An asparagine sat in the middle of the binding site, a polar side chain among the valine, leucines and isoleucine of a helix. That helix belonged to an IraD/Gp25-like domain-containing protein from Lachnospiraceae, and the binder facing it was a nanobody. All the structures and binding effects described here came from computational predictions, and none was measured.

The target sequence: MAVVFVGFDYMNEEIVAEIKRNVTALLETPEGSCPGDRAYGISFDFVDMPINVAKNLAALSVIDKLEVYEPRVELKEITTETDLESGHLKNIYLIGPNKDYEETEADEE

The starting nanobody: QVQLAESGGGLVQPGGSLRLSCSASGGTSLPRVTGWYRQAPGKQRELVASIINSKNPITNYADSVKGRFTISRDNVEKRVYLEMNNLKPEDTAVYYCNAIEGGTDYWGQGTQVTVSS

Here is the predicted structure of the unmutated complex.
Amino acid sequence: MAVVFVGFDYMNEEIVAEIKRNVTALLETPEGSCPGDRAYGISFDFVDMPINVAKNLAALSVIDKLEVYEPRVELKEITTETDLESGHLKNIYLIGPNKDYEETEADEE
Amino acid sequence: QVQLAESGGGLVQPGGSLRLSCSASGGTSLPRVTGWYRQAPGKQRELVASIINSKNPITNYADSVKGRFTISRDNVEKRVYLEMNNLKPEDTAVYYCNAIEGGTDYWGQGTQVTVSS
Repeated sequence: MAVVFVGFDYMNEEIVAEIKRNVTALLETPEGSCPGDRAYGISFDFVDMPINVAKNLAALSVIDKLEVYEPRVELKEITTETDLESGHLKNIYLIGPNKDYEETEADEE
Repeated sequence: QVQLAESGGGLVQPGGSLRLSCSASGGTSLPRVTGWYRQAPGKQRELVASIINSKNPITNYADSVKGRFTISRDNVEKRVYLEMNNLKPEDTAVYYCNAIEGGTDYWGQGTQVTVSS
């Protein structure tokens, strides 16, 4: 899973770094592998499904897990890039600020 | 179990427009993943557009329709739409509404779109 963070230029650098760490940990953790929280992480139960079903379920899982575990961000877009050497397509998940998230005064002065 | 029904197909001249509608029944809400596929004679069924229900809906379009077609959904009325503009003869096909529920694809009966002079 390839992830790109976009649109954080307006935010405090330390907060952005925290967000990136939280998102990376969430998306790299298999769901069920965290003993203290079995819902944490991303499910891969759809590997035997048709490719369009699996792609859409993966995207839906990312959306739902970000809403729970890092609500300051949201999935903005999925783009596809071709690796010219391998010829394989890979999906890139663009993650940016959640425009509906209300900032607390603890995040700023 | 989700049941899907398409409407809005027909005959249109090149450069024309059509709006397809798909109604969903048999569930409490429209499935979160919905889309449109098409199949021309002698070809495989191909994705035209898909949309995922979220605060920031995620759409995906086939390269051949990008910029001309727009998918949208109405969660209150449980409908999925495909706005088709600048239609070309190559767009002639049976168009199918699709939804994904419980890891399974569901399909409508299809609606014929014909683009011809």

Residues are numbered sequentially along each chain, not by an antibody scheme, and both chains happen to have an N56. In the starting model, R32 and V33 of the nanobody's CDR1 loop and I100 of CDR3 met the target helix, while CDR2 reached from the helix to a neighboring strand. Each step mutated the best design so far, called the parent.

The first step combined S to I at position 50, in CDR2, with G to L at position 103, in CDR3. S50 had only grazed target N56, and G103 had made faint contact with target M49 and L57. The pair ranked worse than the parent and was dropped. The variant could not be placed on the target with confidence, so there were no contacts to say which mutation was responsible.

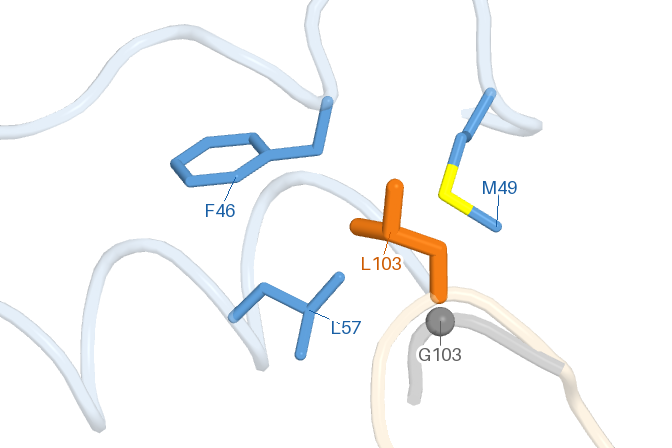
G to L at position 103, with the old residue in gray, the new side chain in orange, and target F46, M49 and L57 in blue. Each close-up shows one of several predicted models, with close polar atoms joined by dashes; only those that persist from model to model count as bonds in the text.

Next came I to V at position 52 together with N to Q at position 56. I52 had lightly brushed target N56, A59, L60 and I63, while the binder's N56 had hydrogen-bonded to the backbone of target L75 and K76. This combination was predicted to impair binding and gave no reliable pose. The longer glutamine may have put its amide out of register with the strand, though the two effects could not be separated.

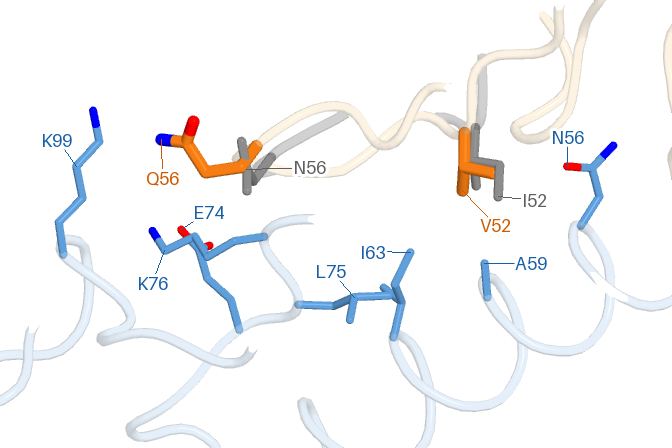
N to Q at position 56 and I to V at position 52, with target residues including N56, I63, L75 and K76.

I to M at position 58 replaced a side chain that had rested against target L75 and I78. The variant scored below the parent. Its placement was uncertain, but flexible methionine plausibly fitted against the strand less well than a compact, branched residue.

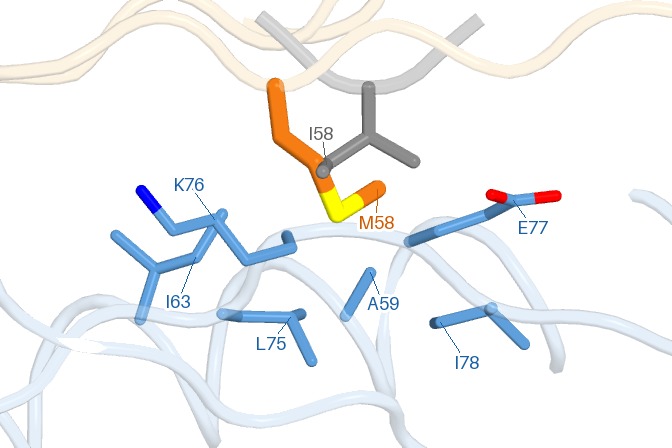
I to M at position 58, beside target I63, L75 and I78.

Position 52 was then changed alone, from I to T, at its light contact with the target helix between N56 and I63. The nanobody was predicted to bind more weakly. No dependable complex emerged, although a hydroxyl group could have been unwelcome near the nonpolar target residues A59, L60 and I63.

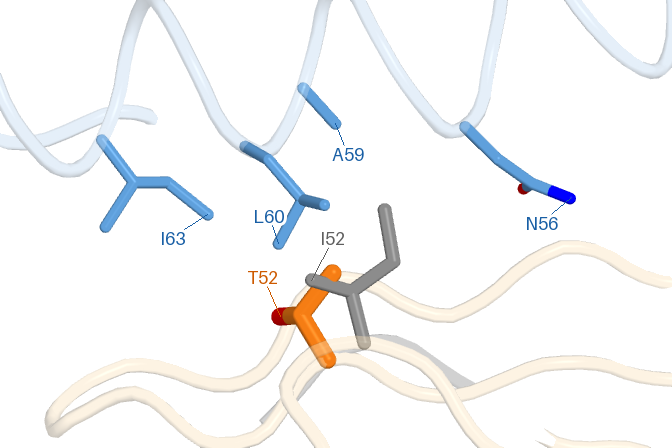
I to T at position 52, facing target N56, A59, L60 and I63.

N to D at position 53 put a negative charge on a CDR2 residue that had no consistent contact with the target. The ranking was essentially unchanged, and the parent stayed. The aspartate found no steady partner either, which probably explained the indifference.

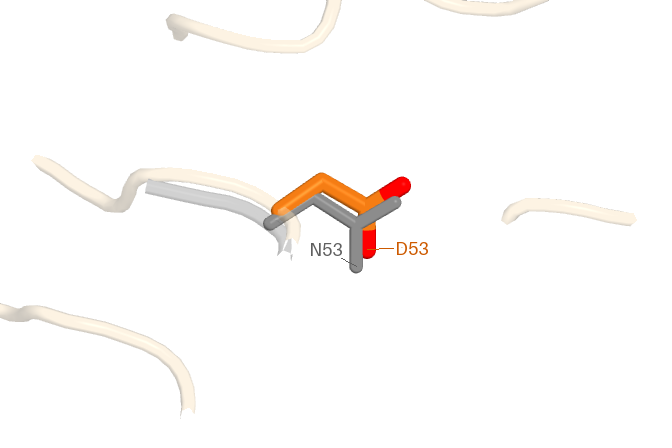
N to D at position 53, with no target residue near enough to be drawn.

S to T at position 50 added a methyl group to the serine that skimmed target N56. This design scored about level with the parent and was not kept. The threonine did settle more fully against that asparagine, but the closer contact brought no evident benefit.

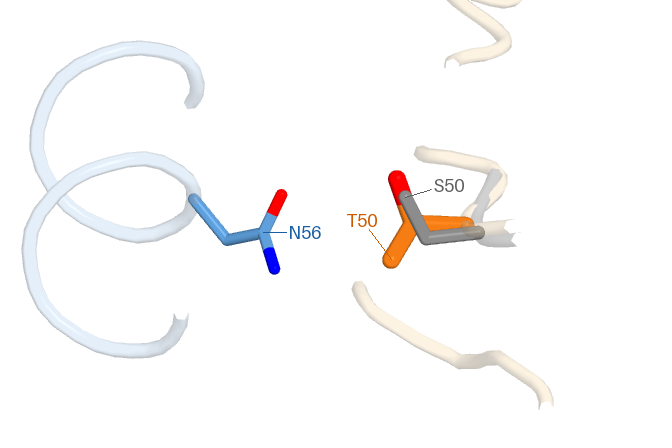
S to T at position 50, next to target N56.

The following step made G to L at position 103 by itself, where glycine had scarcely reached target M49 and L57. It ranked better, and this design became the parent. The leucine lay against target F46 and M49, probably covering a hydrophobic loop surface that glycine, with no side chain, had left open. In hindsight, isoleucine at position 50 was the likely problem in the first step, alone or in combination.

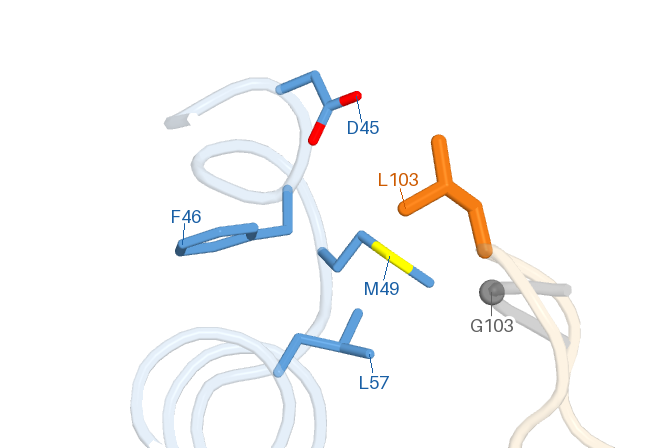
G to L at position 103, among target D45, F46, M49 and L57.

I to V at position 58 trimmed a side chain that, in this parent, touched target L75, K76 and I78. Predicted binding hardly moved, so isoleucine was retained. The contacts nevertheless shifted: V58 and I52 both leaned on target I63, and S54 left it. The binder's N56 traded its hydrogen bond to the target L75 backbone for one to E74, and binder K66 formed a salt bridge with target E77. The gains and losses apparently balanced.

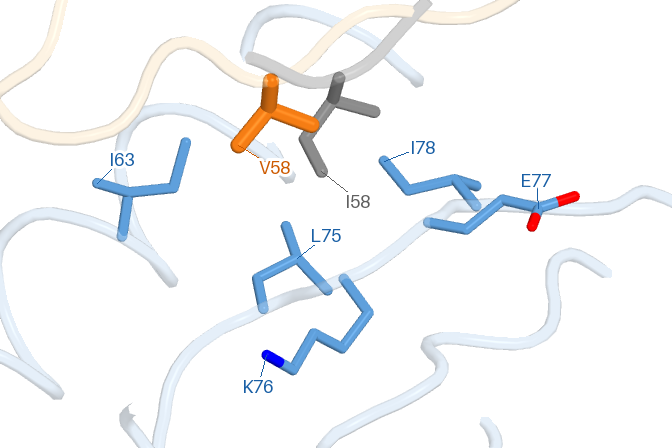
I to V at position 58, with target I63 and L75 through I78.

In CDR1, R to F at position 32 replaced an arginine that had lain against target L60 and formed a salt bridge with target D64. The result was far inferior by the score, and the model could not settle on a binding pose. Arginine probably did two jobs here, offering a hydrocarbon stem to the leucine and a positive tip to the aspartate. Phenylalanine could supply nonpolar surface but no charge.

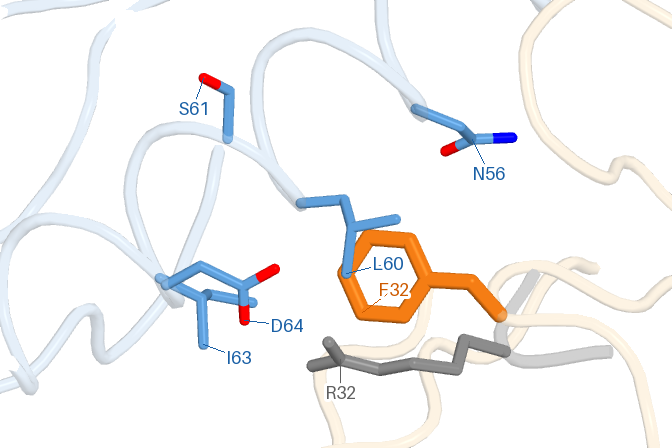
R to F at position 32, with the variant laid onto the parent's pose near target L60, I63 and D64.

S to R at position 54 put a long, charged side chain where serine had touched target I63. It scored below the parent. The local contacts looked attractive, as the arginine kept I63, made a salt bridge with target E74 and hydrogen-bonded to the target L75 backbone, while binder V33 picked up target L60. However, the binder's N56 lost its own bond to L75, and L103 came away from target F46. Those losses may have outweighed the additions, a reason to inspect the whole interface after any mutation.

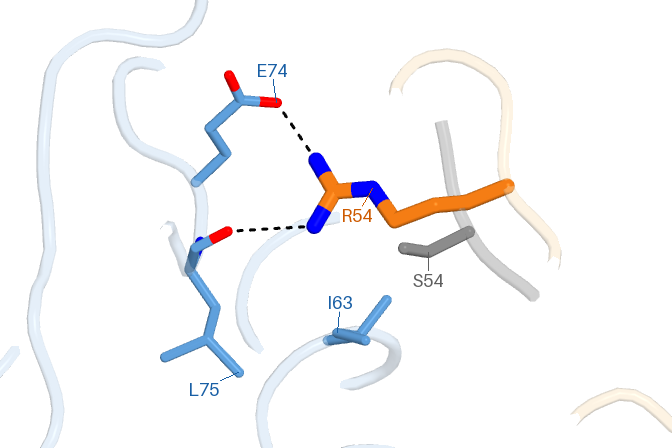
S to R at position 54, alongside target I63, E74 and L75.

I to Q at position 52 exchanged a residue that by now sat against target N56. This variant ranked far worse and had no trustworthy pose. Taken with the earlier threonine, it suggested that polar side chains were poorly tolerated here, perhaps because they gave up water without finding good hydrogen-bond partners.

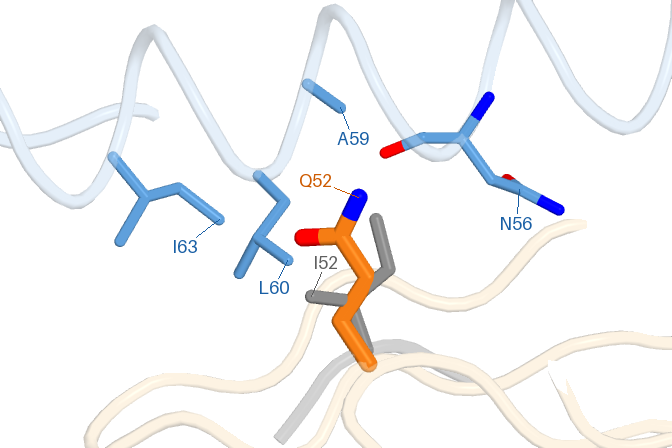
I to Q at position 52, with the variant overlaid on the parent's pose by target N56, A59, L60 and I63.

Back in CDR3, I to Y at position 100 enlarged a residue that had contacted target V53 and L57. The score showed no clear difference, and the parent was kept. Tyrosine touched target M49 and V53, while binder L103 lost M49. The ring seemed to have taken over a neighbor's contact without adding much overall.

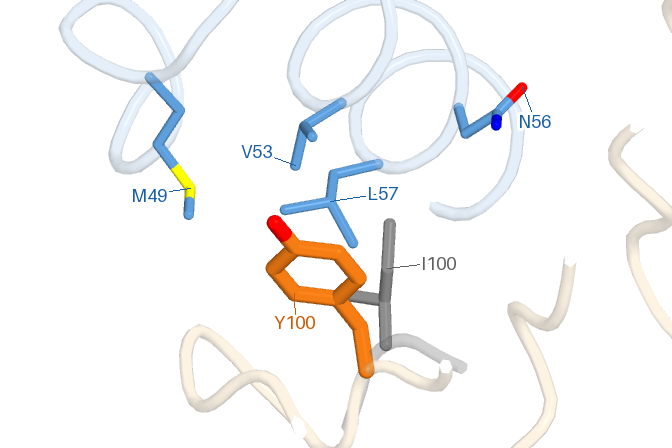
I to Y at position 100, near target M49, V53, N56 and L57.

N to F at position 56 removed the binder amide that hydrogen-bonded to the backbone of target L75. The mutation was predicted to impair binding, and it left the pose in doubt. A phenylalanine side chain cannot make that bond. Along with the earlier glutamine pair, this hinted that both the polarity and the length of asparagine suited the strand.

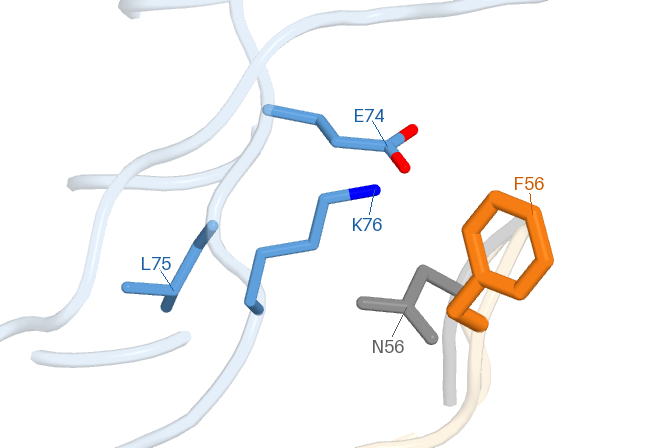
N to F at position 56, opposite target E74, L75 and K76.

V to I at position 33 added one carbon to a CDR1 residue resting on target N56. The nanobody was predicted to bind more tightly, and the mutation was carried forward. Isoleucine kept the original contact and also reached target L57 and L60. It probably filled spare room along the helix while preserving valine's branched shape.

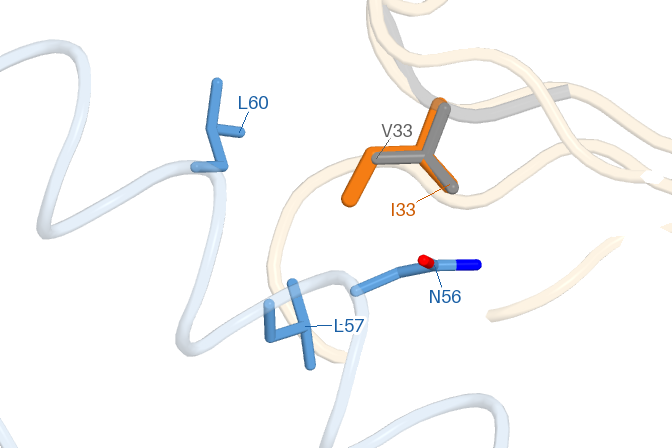
V to I at position 33, against target N56, L57 and L60.

Another step paired E to L at position 101 with D to Q at position 105, both in CDR3. E101 had made no lasting contact, and D105 had only brushed target V53. The double mutant was superior by the score and became the parent. Q105 now sat against V53, whereas L101 still had no steady partner. A neutral amide may have suited the valine better than a carboxylate, and shedding two negative charges may have helped against an acidic target. Neither mutation was tested alone, so the credit belonged to the pair.

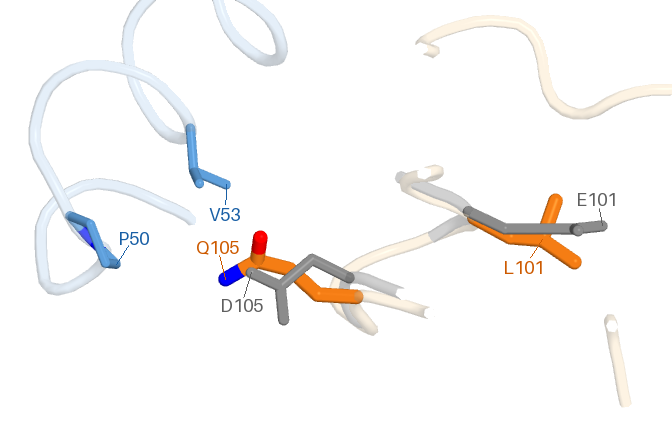
D to Q at position 105 and E to L at position 101, with target P50 and V53.

T to V at position 34 was then combined with I to V at position 52. T34 had no regular contact with the target, and I52 touched target N56. The design ranked about even with the parent and was not adopted. V34 stayed off the interface, V52 met target N56 and L60, and binder I58 gained contact with target K76. A smaller nonpolar residue thus seemed acceptable at position 52, at least in this background, which cast suspicion on the glutamine in the second step.

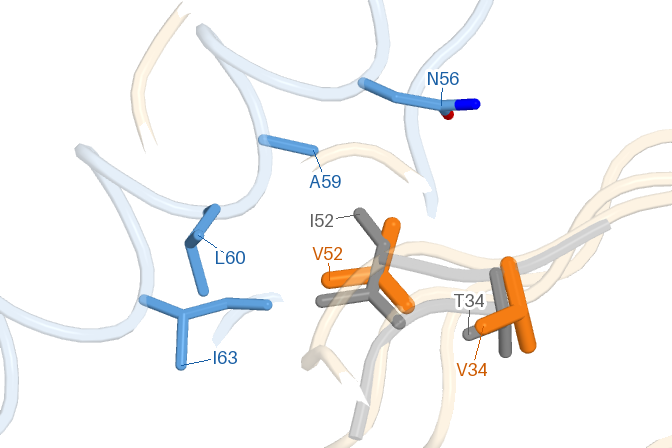
I to V at position 52 and T to V at position 34, with target N56, A59, L60 and I63.

The best design carried four mutations: V to I at position 33, E to L at position 101, G to L at position 103 and D to Q at position 105. It ranked far better than the starting nanobody, although confidence in its predicted interface was only moderate.

The final sequence: QVQLAESGGGLVQPGGSLRLSCSASGGTSLPRITGWYRQAPGKQRELVASIINSKNPITNYADSVKGRFTISRDNVEKRVYLEMNNLKPEDTAVYYCNAILGLTQYWGQGTQVTVSS

In this model, the main contacts of the three CDR loops were joined by a few that no step had isolated. Framework L47 rested on target N52, binder S50 hydrogen-bonded to target N56, and binder K55 formed a salt bridge with target D100.

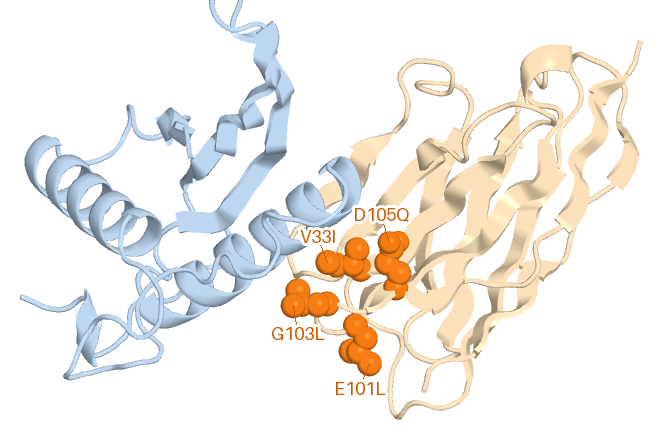
The whole final complex, with the target in pale blue, the binder in pale orange and the side chains that differ from the start as orange spheres.

Against this target, the predictions favored a binder that covered the helix with branched nonpolar side chains and held polar contacts at its edges. Isoleucine at position 33 spanned target N56, L57 and L60, isoleucine at 100 covered V53 and L57, and leucine at 103 extended the interface to F46 and M49. The preferred polar anchors were arginine at 32, paired with target D64, and asparagine at 56, bonded to the strand backbone. Positions 52 and 58 suited isoleucine, with valine apparently tolerated, and position 50 suited serine or threonine. In CDR3, leucine at 101 and glutamine at 105 were together preferred to the two acidic residues.

The predictions disfavored phenylalanine in place of either polar anchor, polar side chains at 52, methionine at 58 and arginine at 54. They gave little reward for contacts won at another residue's expense, and favored modest additions that reached more of the target's hydrophobic surface while the anchors stayed in place.